Side-chain changes in a nanobody against HigB

A glutamine on one of the target's helices stood out in the starting model, hydrogen-bonded to both backbone and side-chain atoms of the nanobody's CDR3 loop. The target was the bacterial mRNA interferase HigB. All structures and binding effects described here were computed, not measured, and may be mistaken.

Target sequence: MHIISKKAIAVFCLKHPSAQQSLQAWYRLISISSFADFTEIKRSFNSAAYVSPHTIFDIGGNNYRVITAIHYNRQKLYIREIFTHSEYDRWNKVHRSRKS

Starting nanobody: QLQLVESGGGLVQAGGSMRLSCAASGTISDYPMGWHRQAPGKQRELVARIYDDSTGYDDSVKGRFTISRDNTKNTVYLQMNSLKVEDTAVYYCAAVILDENDEDGFLATYWGQGTQVTVSS

Each round changed the running best, which at first was the starting nanobody.

Round 1. V96P, in CDR3, was predicted to be severely damaging. Valine had rested against the target's A10, C13 and L14, whereas the proline variant could not be placed reliably. Proline lacks a backbone NH and restricts the chain, so it may have distorted the base of the loop.

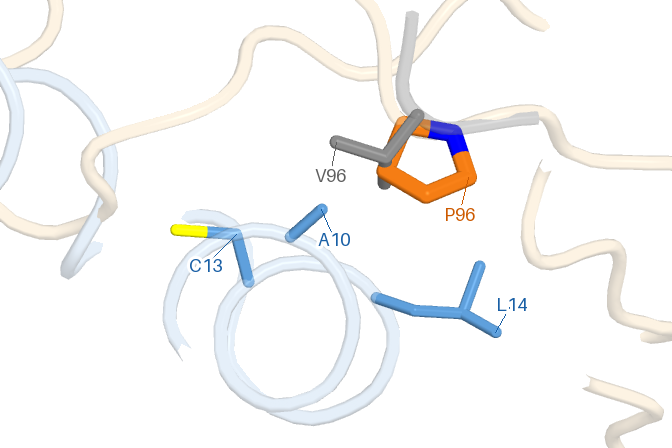
V96P laid onto the earlier pose, with the old side chain gray, the new one orange and target A10, C13 and L14 blue. Each close-up shows one of several predicted models, with close polar atoms joined by dashes; some don't hold up in repeat predictions, and the text doesn't count them.

Round 2. Y51F, in CDR2, was predicted to be tolerated, with no gain, and was not kept. Both rings lay against the target's K7 and V11, suggesting that the hydroxyl added little. Elsewhere, binder D104 traded a backbone hydrogen bond to target R28 for a salt bridge.

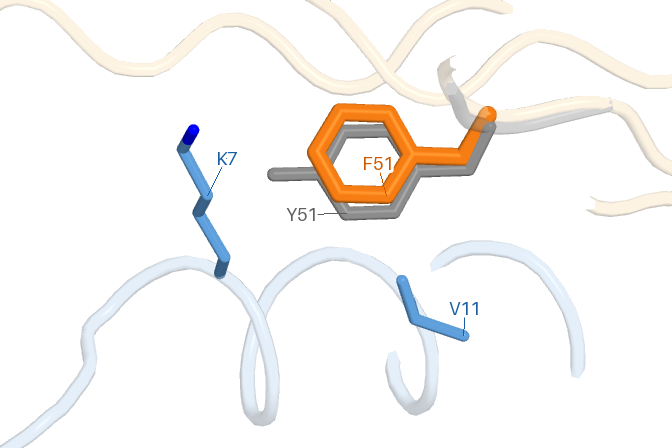
Y51F beside target K7 and V11.

Round 3. For E100I+F106M, both in CDR3, the predicted effect was neutral, and the running best stood. Glutamate had only brushed target K6, and isoleucine found no lasting partner. Phenylalanine had grazed target Q24, while methionine grazed Q24 and R28, so little contact was gained or lost.

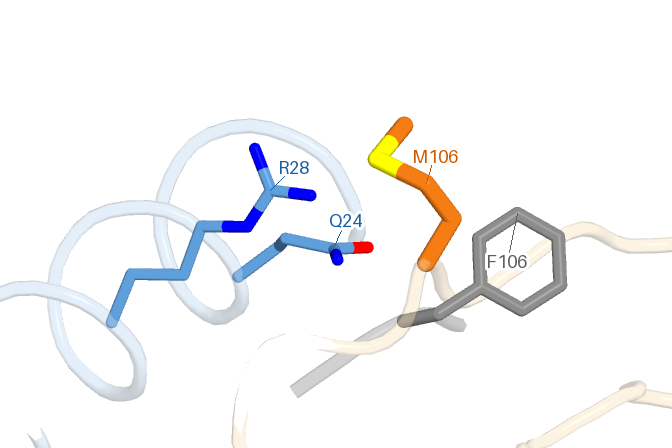
F106M with target Q24 and R28.

Round 4. L107H, in CDR3, underperformed in silico. Leucine had leaned on the target's I9 and Q20, with a backbone hydrogen bond to Q20. With histidine there was no dependable model of the complex, perhaps because a polar ring was a poor neighbor for the hydrocarbon of I9.

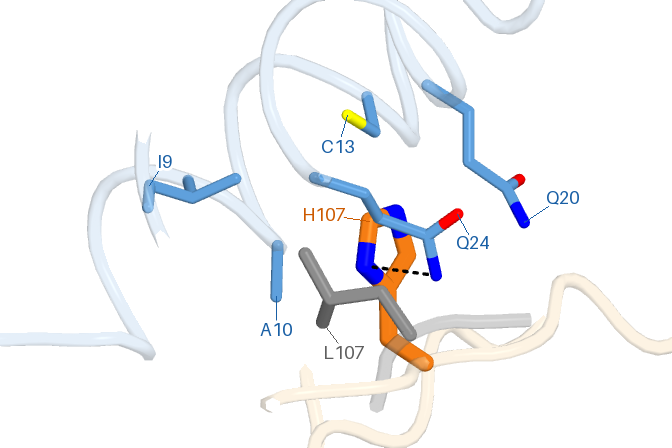
L107H among target I9, A10, C13, Q20 and Q24.

Round 5. The CDR3 pair V96F+F106E had a strongly negative predicted effect. Valine's fit against target A10, C13 and L14, and the faint contact of binder F106 with target Q24, gave way to an uncertain pose. A ring at 96 may have been too bulky, but the new charge at 106 could also have contributed.

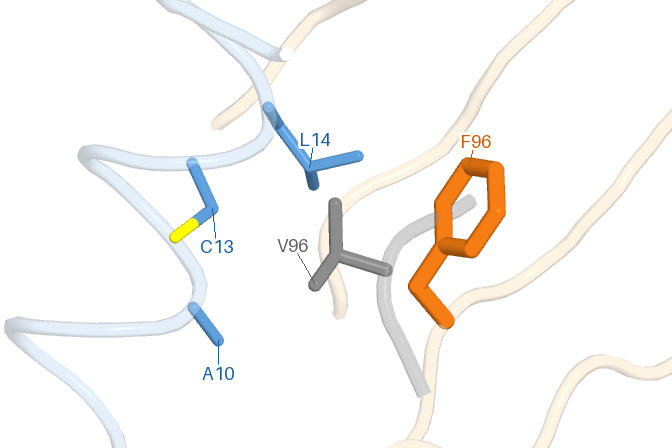
V96F with target A10, C13 and L14.

Round 6. P32W+M33N, in CDR1, underperformed by a wide margin in silico. Proline had sat against the target's A10 and V11, and methionine had just reached its L14. The variant had no trustworthy placement. Tryptophan could have crowded the helix, or asparagine could have unsettled CDR1.

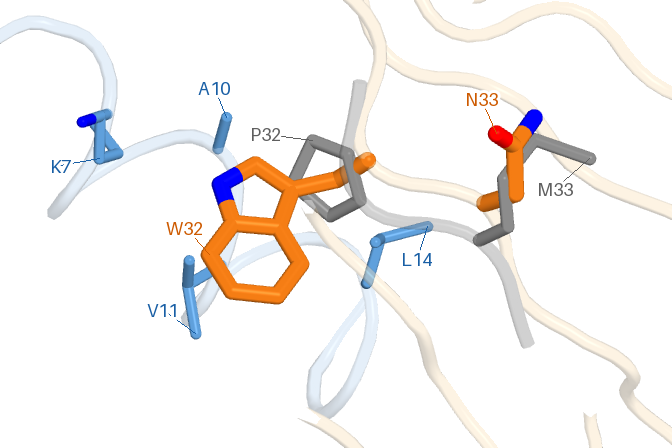
P32W+M33N near target K7, A10, V11 and L14.

Round 7. P32T was predicted to be damaging. The proline ring had met target A10 and V11, and with threonine the binding geometry became uncertain. Because this change came alone, it suggested that a branched, polar side chain was ill suited to that small nonpolar surface.

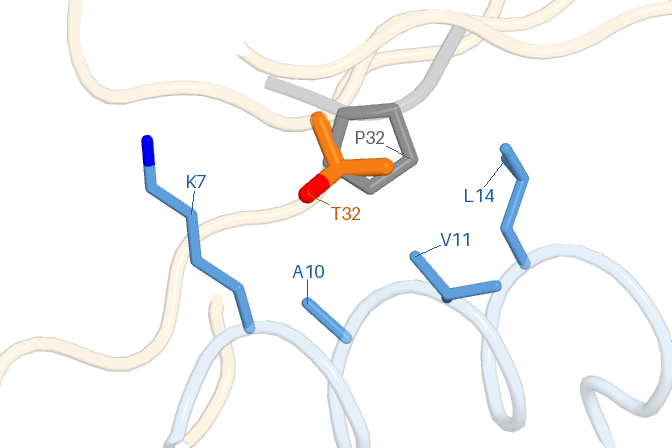
P32T with target K7, A10, V11 and L14.

Round 8. The predicted effect of P32D+A108L, spanning CDR1 and CDR3, was strongly negative. Aspartate put a charge where proline had touched target A10 and V11, while leucine replaced an alanine that skimmed target Q20. No reliable pose emerged. Burying a carboxylate was a plausible cost, although neither change was tested alone.

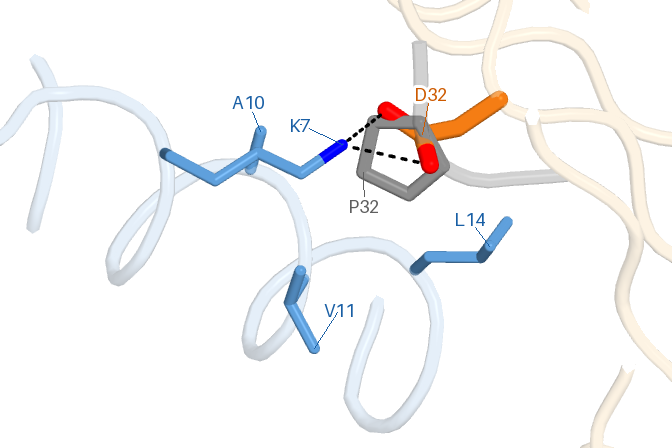
P32D beside target K7, A10, V11 and L14.

Round 9. G34M+D104Y, in CDR1 and CDR3, was predicted to be highly damaging. Glycine had lightly touched target L14, and aspartate had rested on target R28 with a backbone hydrogen bond. The variant could not be positioned with confidence. Methionine may have lacked room, and tyrosine removed a negative charge beside the arginine, so either could have been responsible.

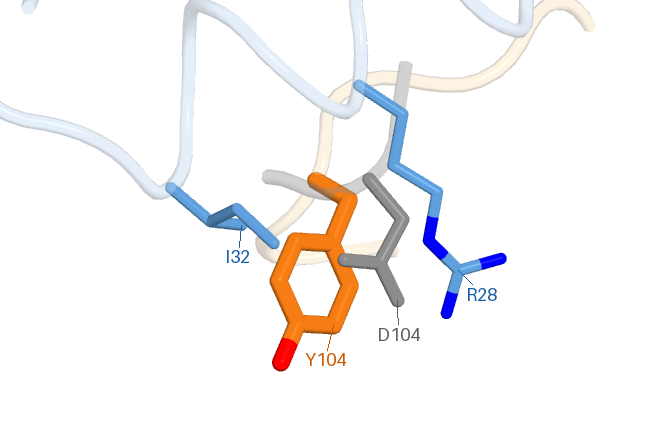
D104Y with target R28 and I32.

Round 10. E103P+L107I, in CDR3, outperformed the running best in silico and replaced it. Isoleucine kept leucine's contacts with target I9 and Q20 and added a backbone hydrogen bond to Q24. Glutamate had hardly reached target S31, and proline had no steady partner. Binder R49 now met target V11, D104 exchanged its backbone bond to target R28 for a salt bridge, and T109 lost its backbone bond to target Q20. Both new residues limit backbone freedom and may have shaped the loop, but the credit could not be divided.

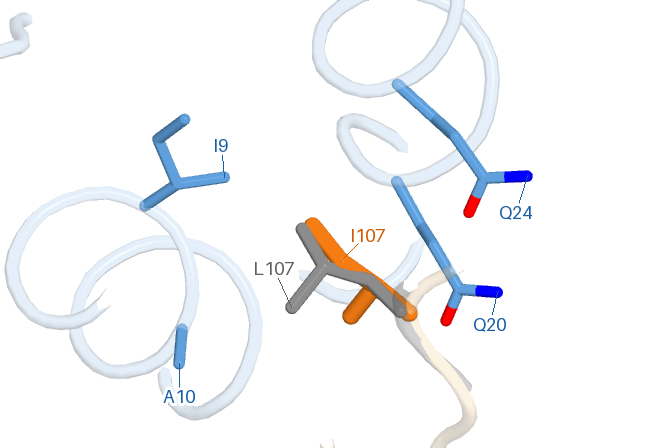
L107I among target I9, A10, Q20 and Q24.

Round 11. T109S, in CDR3, was predicted to be advantageous and was carried forward. Serine preserved threonine's hydrogen bond to target Q20. Nearby, binder P103 gained a backbone hydrogen bond to target Q24, and I107 reached target L23. Dropping a methyl group while keeping the hydroxyl may have let the loop settle closer.

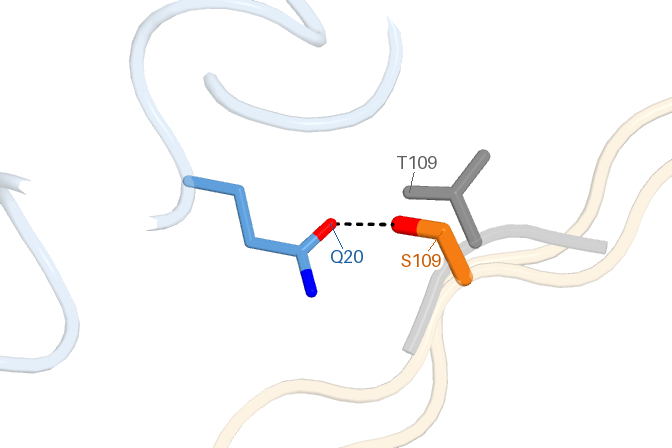
T109S beside target Q20.

Round 12. P32A+A108R had a positive predicted effect, and both changes entered the running best. Alanine covered target A10 and V11 as proline had, and arginine, like its predecessor, only brushed target Q20. Binder L98 shifted from target A10 to Y27, while P103 lost its bond to target Q24 and F106 its contact with target K6. These contacts did not clearly explain the gain or show which change supplied it.

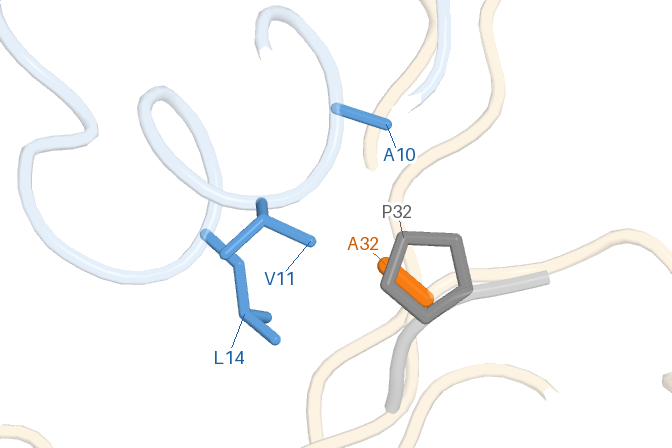
P32A with target A10, V11 and L14.

Round 13. L98Y, in CDR3, underperformed in silico. Tyrosine retained leucine's contacts with target K6 and Y27 and added I9, but binder E100 no longer lay against K6. The larger ring may have disturbed its neighbors more than the extra contact repaid.

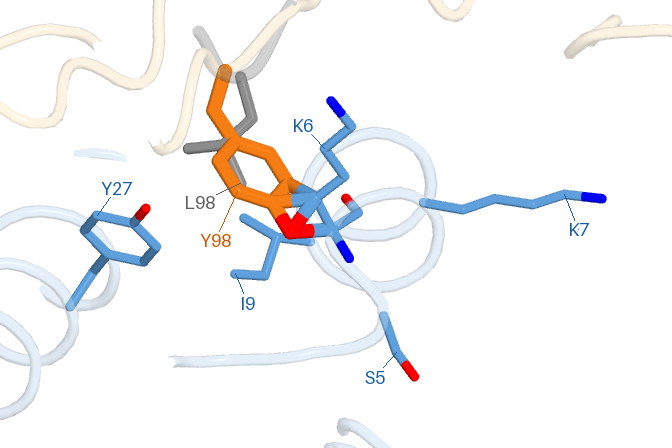
L98Y among target S5, K6, K7, I9 and Y27.

Round 14. L98I was predicted to be tolerated, and leucine stayed. Isoleucine touched target I9 as well as K6 and Y27, just as tyrosine had, but with no loss elsewhere. An aliphatic side chain of the same size apparently served equally well despite its different branching.

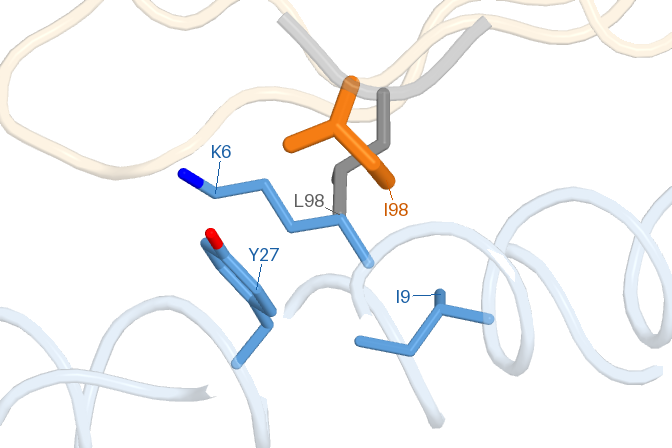
L98I with target K6, I9 and Y27.

Round 15. E100D, in CDR3, ran level with the running best in silico and was not adopted. By now glutamate lay against target K6 and formed a salt bridge with it. Aspartate kept both interactions and added a hydrogen bond to target Y27. Such a bond competes with water, which may be why it brought no clear benefit.

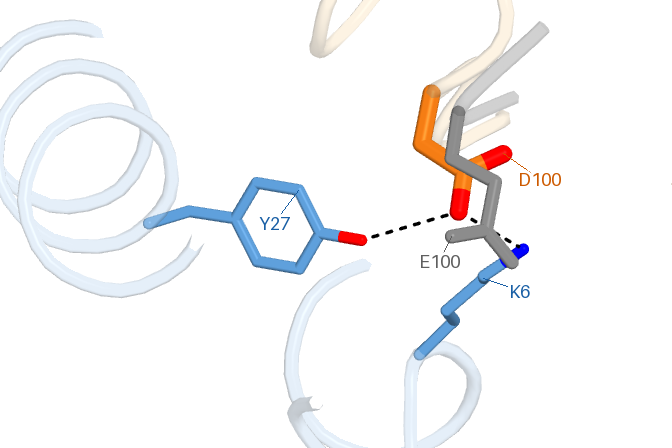
E100D beside target K6 and Y27.

Round 16. With L98M, the predicted effect was neutral, leaving the running best unchanged. Methionine maintained the contacts with target K6 and Y27 and reached I9, while binder I107 lost touch with target L23. Again, a nonpolar side chain without a ring seemed sufficient.

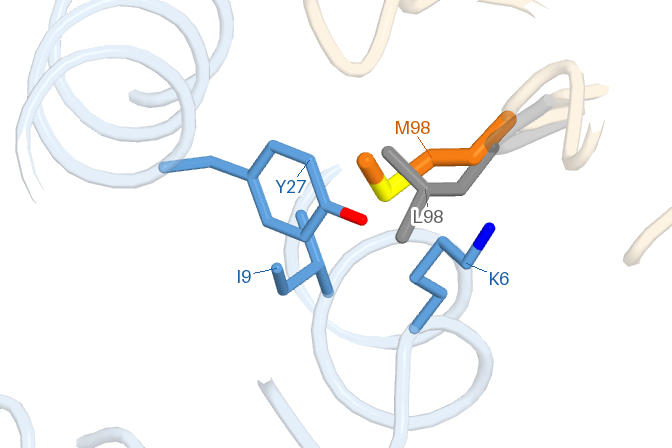
L98M with target K6, I9 and Y27.

Round 17. V96D was predicted to be severely damaging. Where valine had nestled among target A10, C13 and L14, aspartate only skimmed L14, and the nanobody adopted a different pose. This nonpolar patch probably could not compensate a carboxylate for the water it would have to shed.

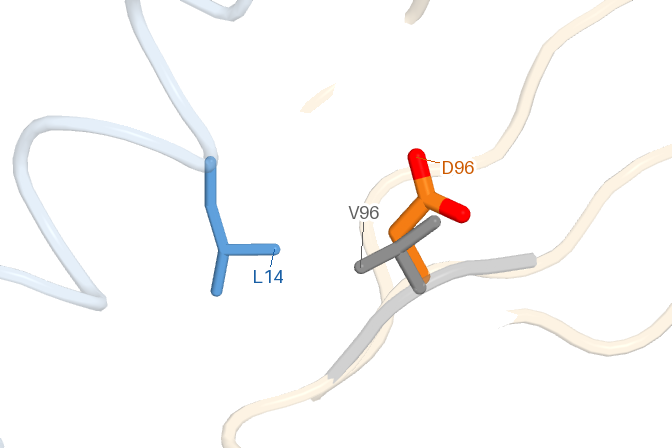
V96D near target L14, with the old binder laid onto the new pose.

Round 18. F106A outperformed the running best in silico and was kept. Phenylalanine had made only glancing contact with target Q24, whereas alanine formed a backbone hydrogen bond to it and rested on target Y27. Binder P103 also regained its backbone bond to Q24. Removing the ring probably allowed the main chain to approach the helix.

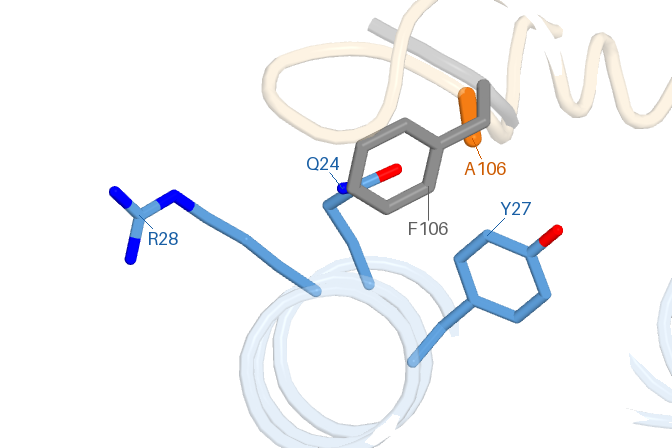
F106A with target Q24, Y27 and R28.

Round 19. For A106V+I107Y, the predicted effect was strongly negative. Valine touched target Q24 but lost alanine's backbone bond to it and the contact with Y27. Tyrosine kept the backbone bonds to target Q20 and Q24, reached A10 and Y27, and hydrogen-bonded to the backbone of K6, but gave up isoleucine's packing against C13, L23 and Q24. Binder L98 lost target I9 and P103 lost its bond to Q24, although D104 gained packing against target R28. Added bulk at either position may have displaced the loop.

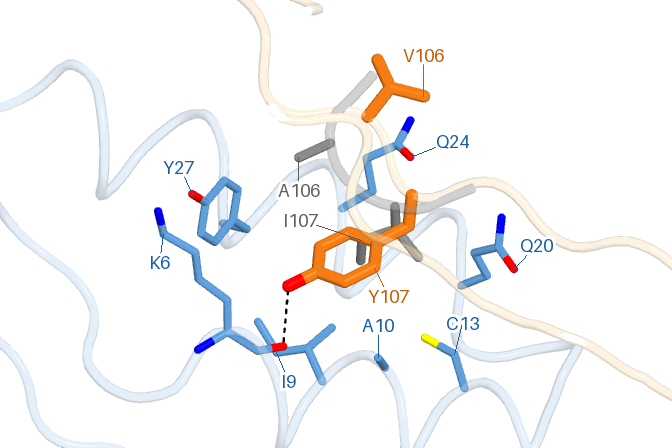
A106V+I107Y among target K6, I9, A10, C13, Q20, Q24 and Y27.

The overall best was the design from round 18, carrying P32A+E103P+F106A+L107I+A108R+T109S. It far outperformed the start in silico, and its interface was predicted with confidence.

Final nanobody: QLQLVESGGGLVQAGGSMRLSCAASGTISDYAMGWHRQAPGKQRELVARIYDDSTGYDDSVKGRFTISRDNTKNTVYLQMNSLKVEDTAVYYCAAVILDENDPDGAIRSYWGQGTQVTVSS

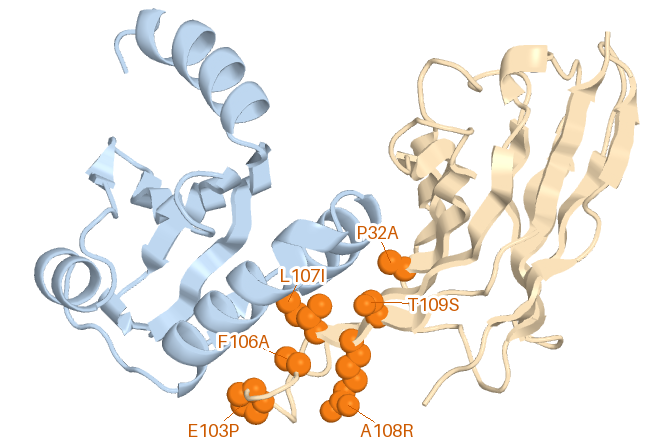
The final complex, with the target pale blue, the binder pale orange and side chains that differ from the start as orange spheres.

Against the target's nonpolar A10, V11, C13 and L14, the predictions favored compact, nonpolar binder residues: valine at 96, and alanine or proline at 32. Tyrosine or phenylalanine served at 51, beside target K7 and V11. The binder's framework residues H36, L46 and W111 covered the target's L14, K15 and P17, but were never varied.

Along target Q20, Q24 and Y27, the predictions favored a CDR3 able to hydrogen-bond through its backbone, with alanine at 106, serine at 109, and isoleucine at 107 accompanied by proline at 103. Leucine, isoleucine and methionine all suited 98. Acidic residues at 100 and 104 complemented target K6 and R28, although neither charge was shown to be essential. The models argued against proline or aspartate at 96, threonine at 32, histidine at 107 and tyrosine at 98. Large aromatic residues at 32, 96 and 107 also looked worth avoiding, on the weaker evidence of paired changes.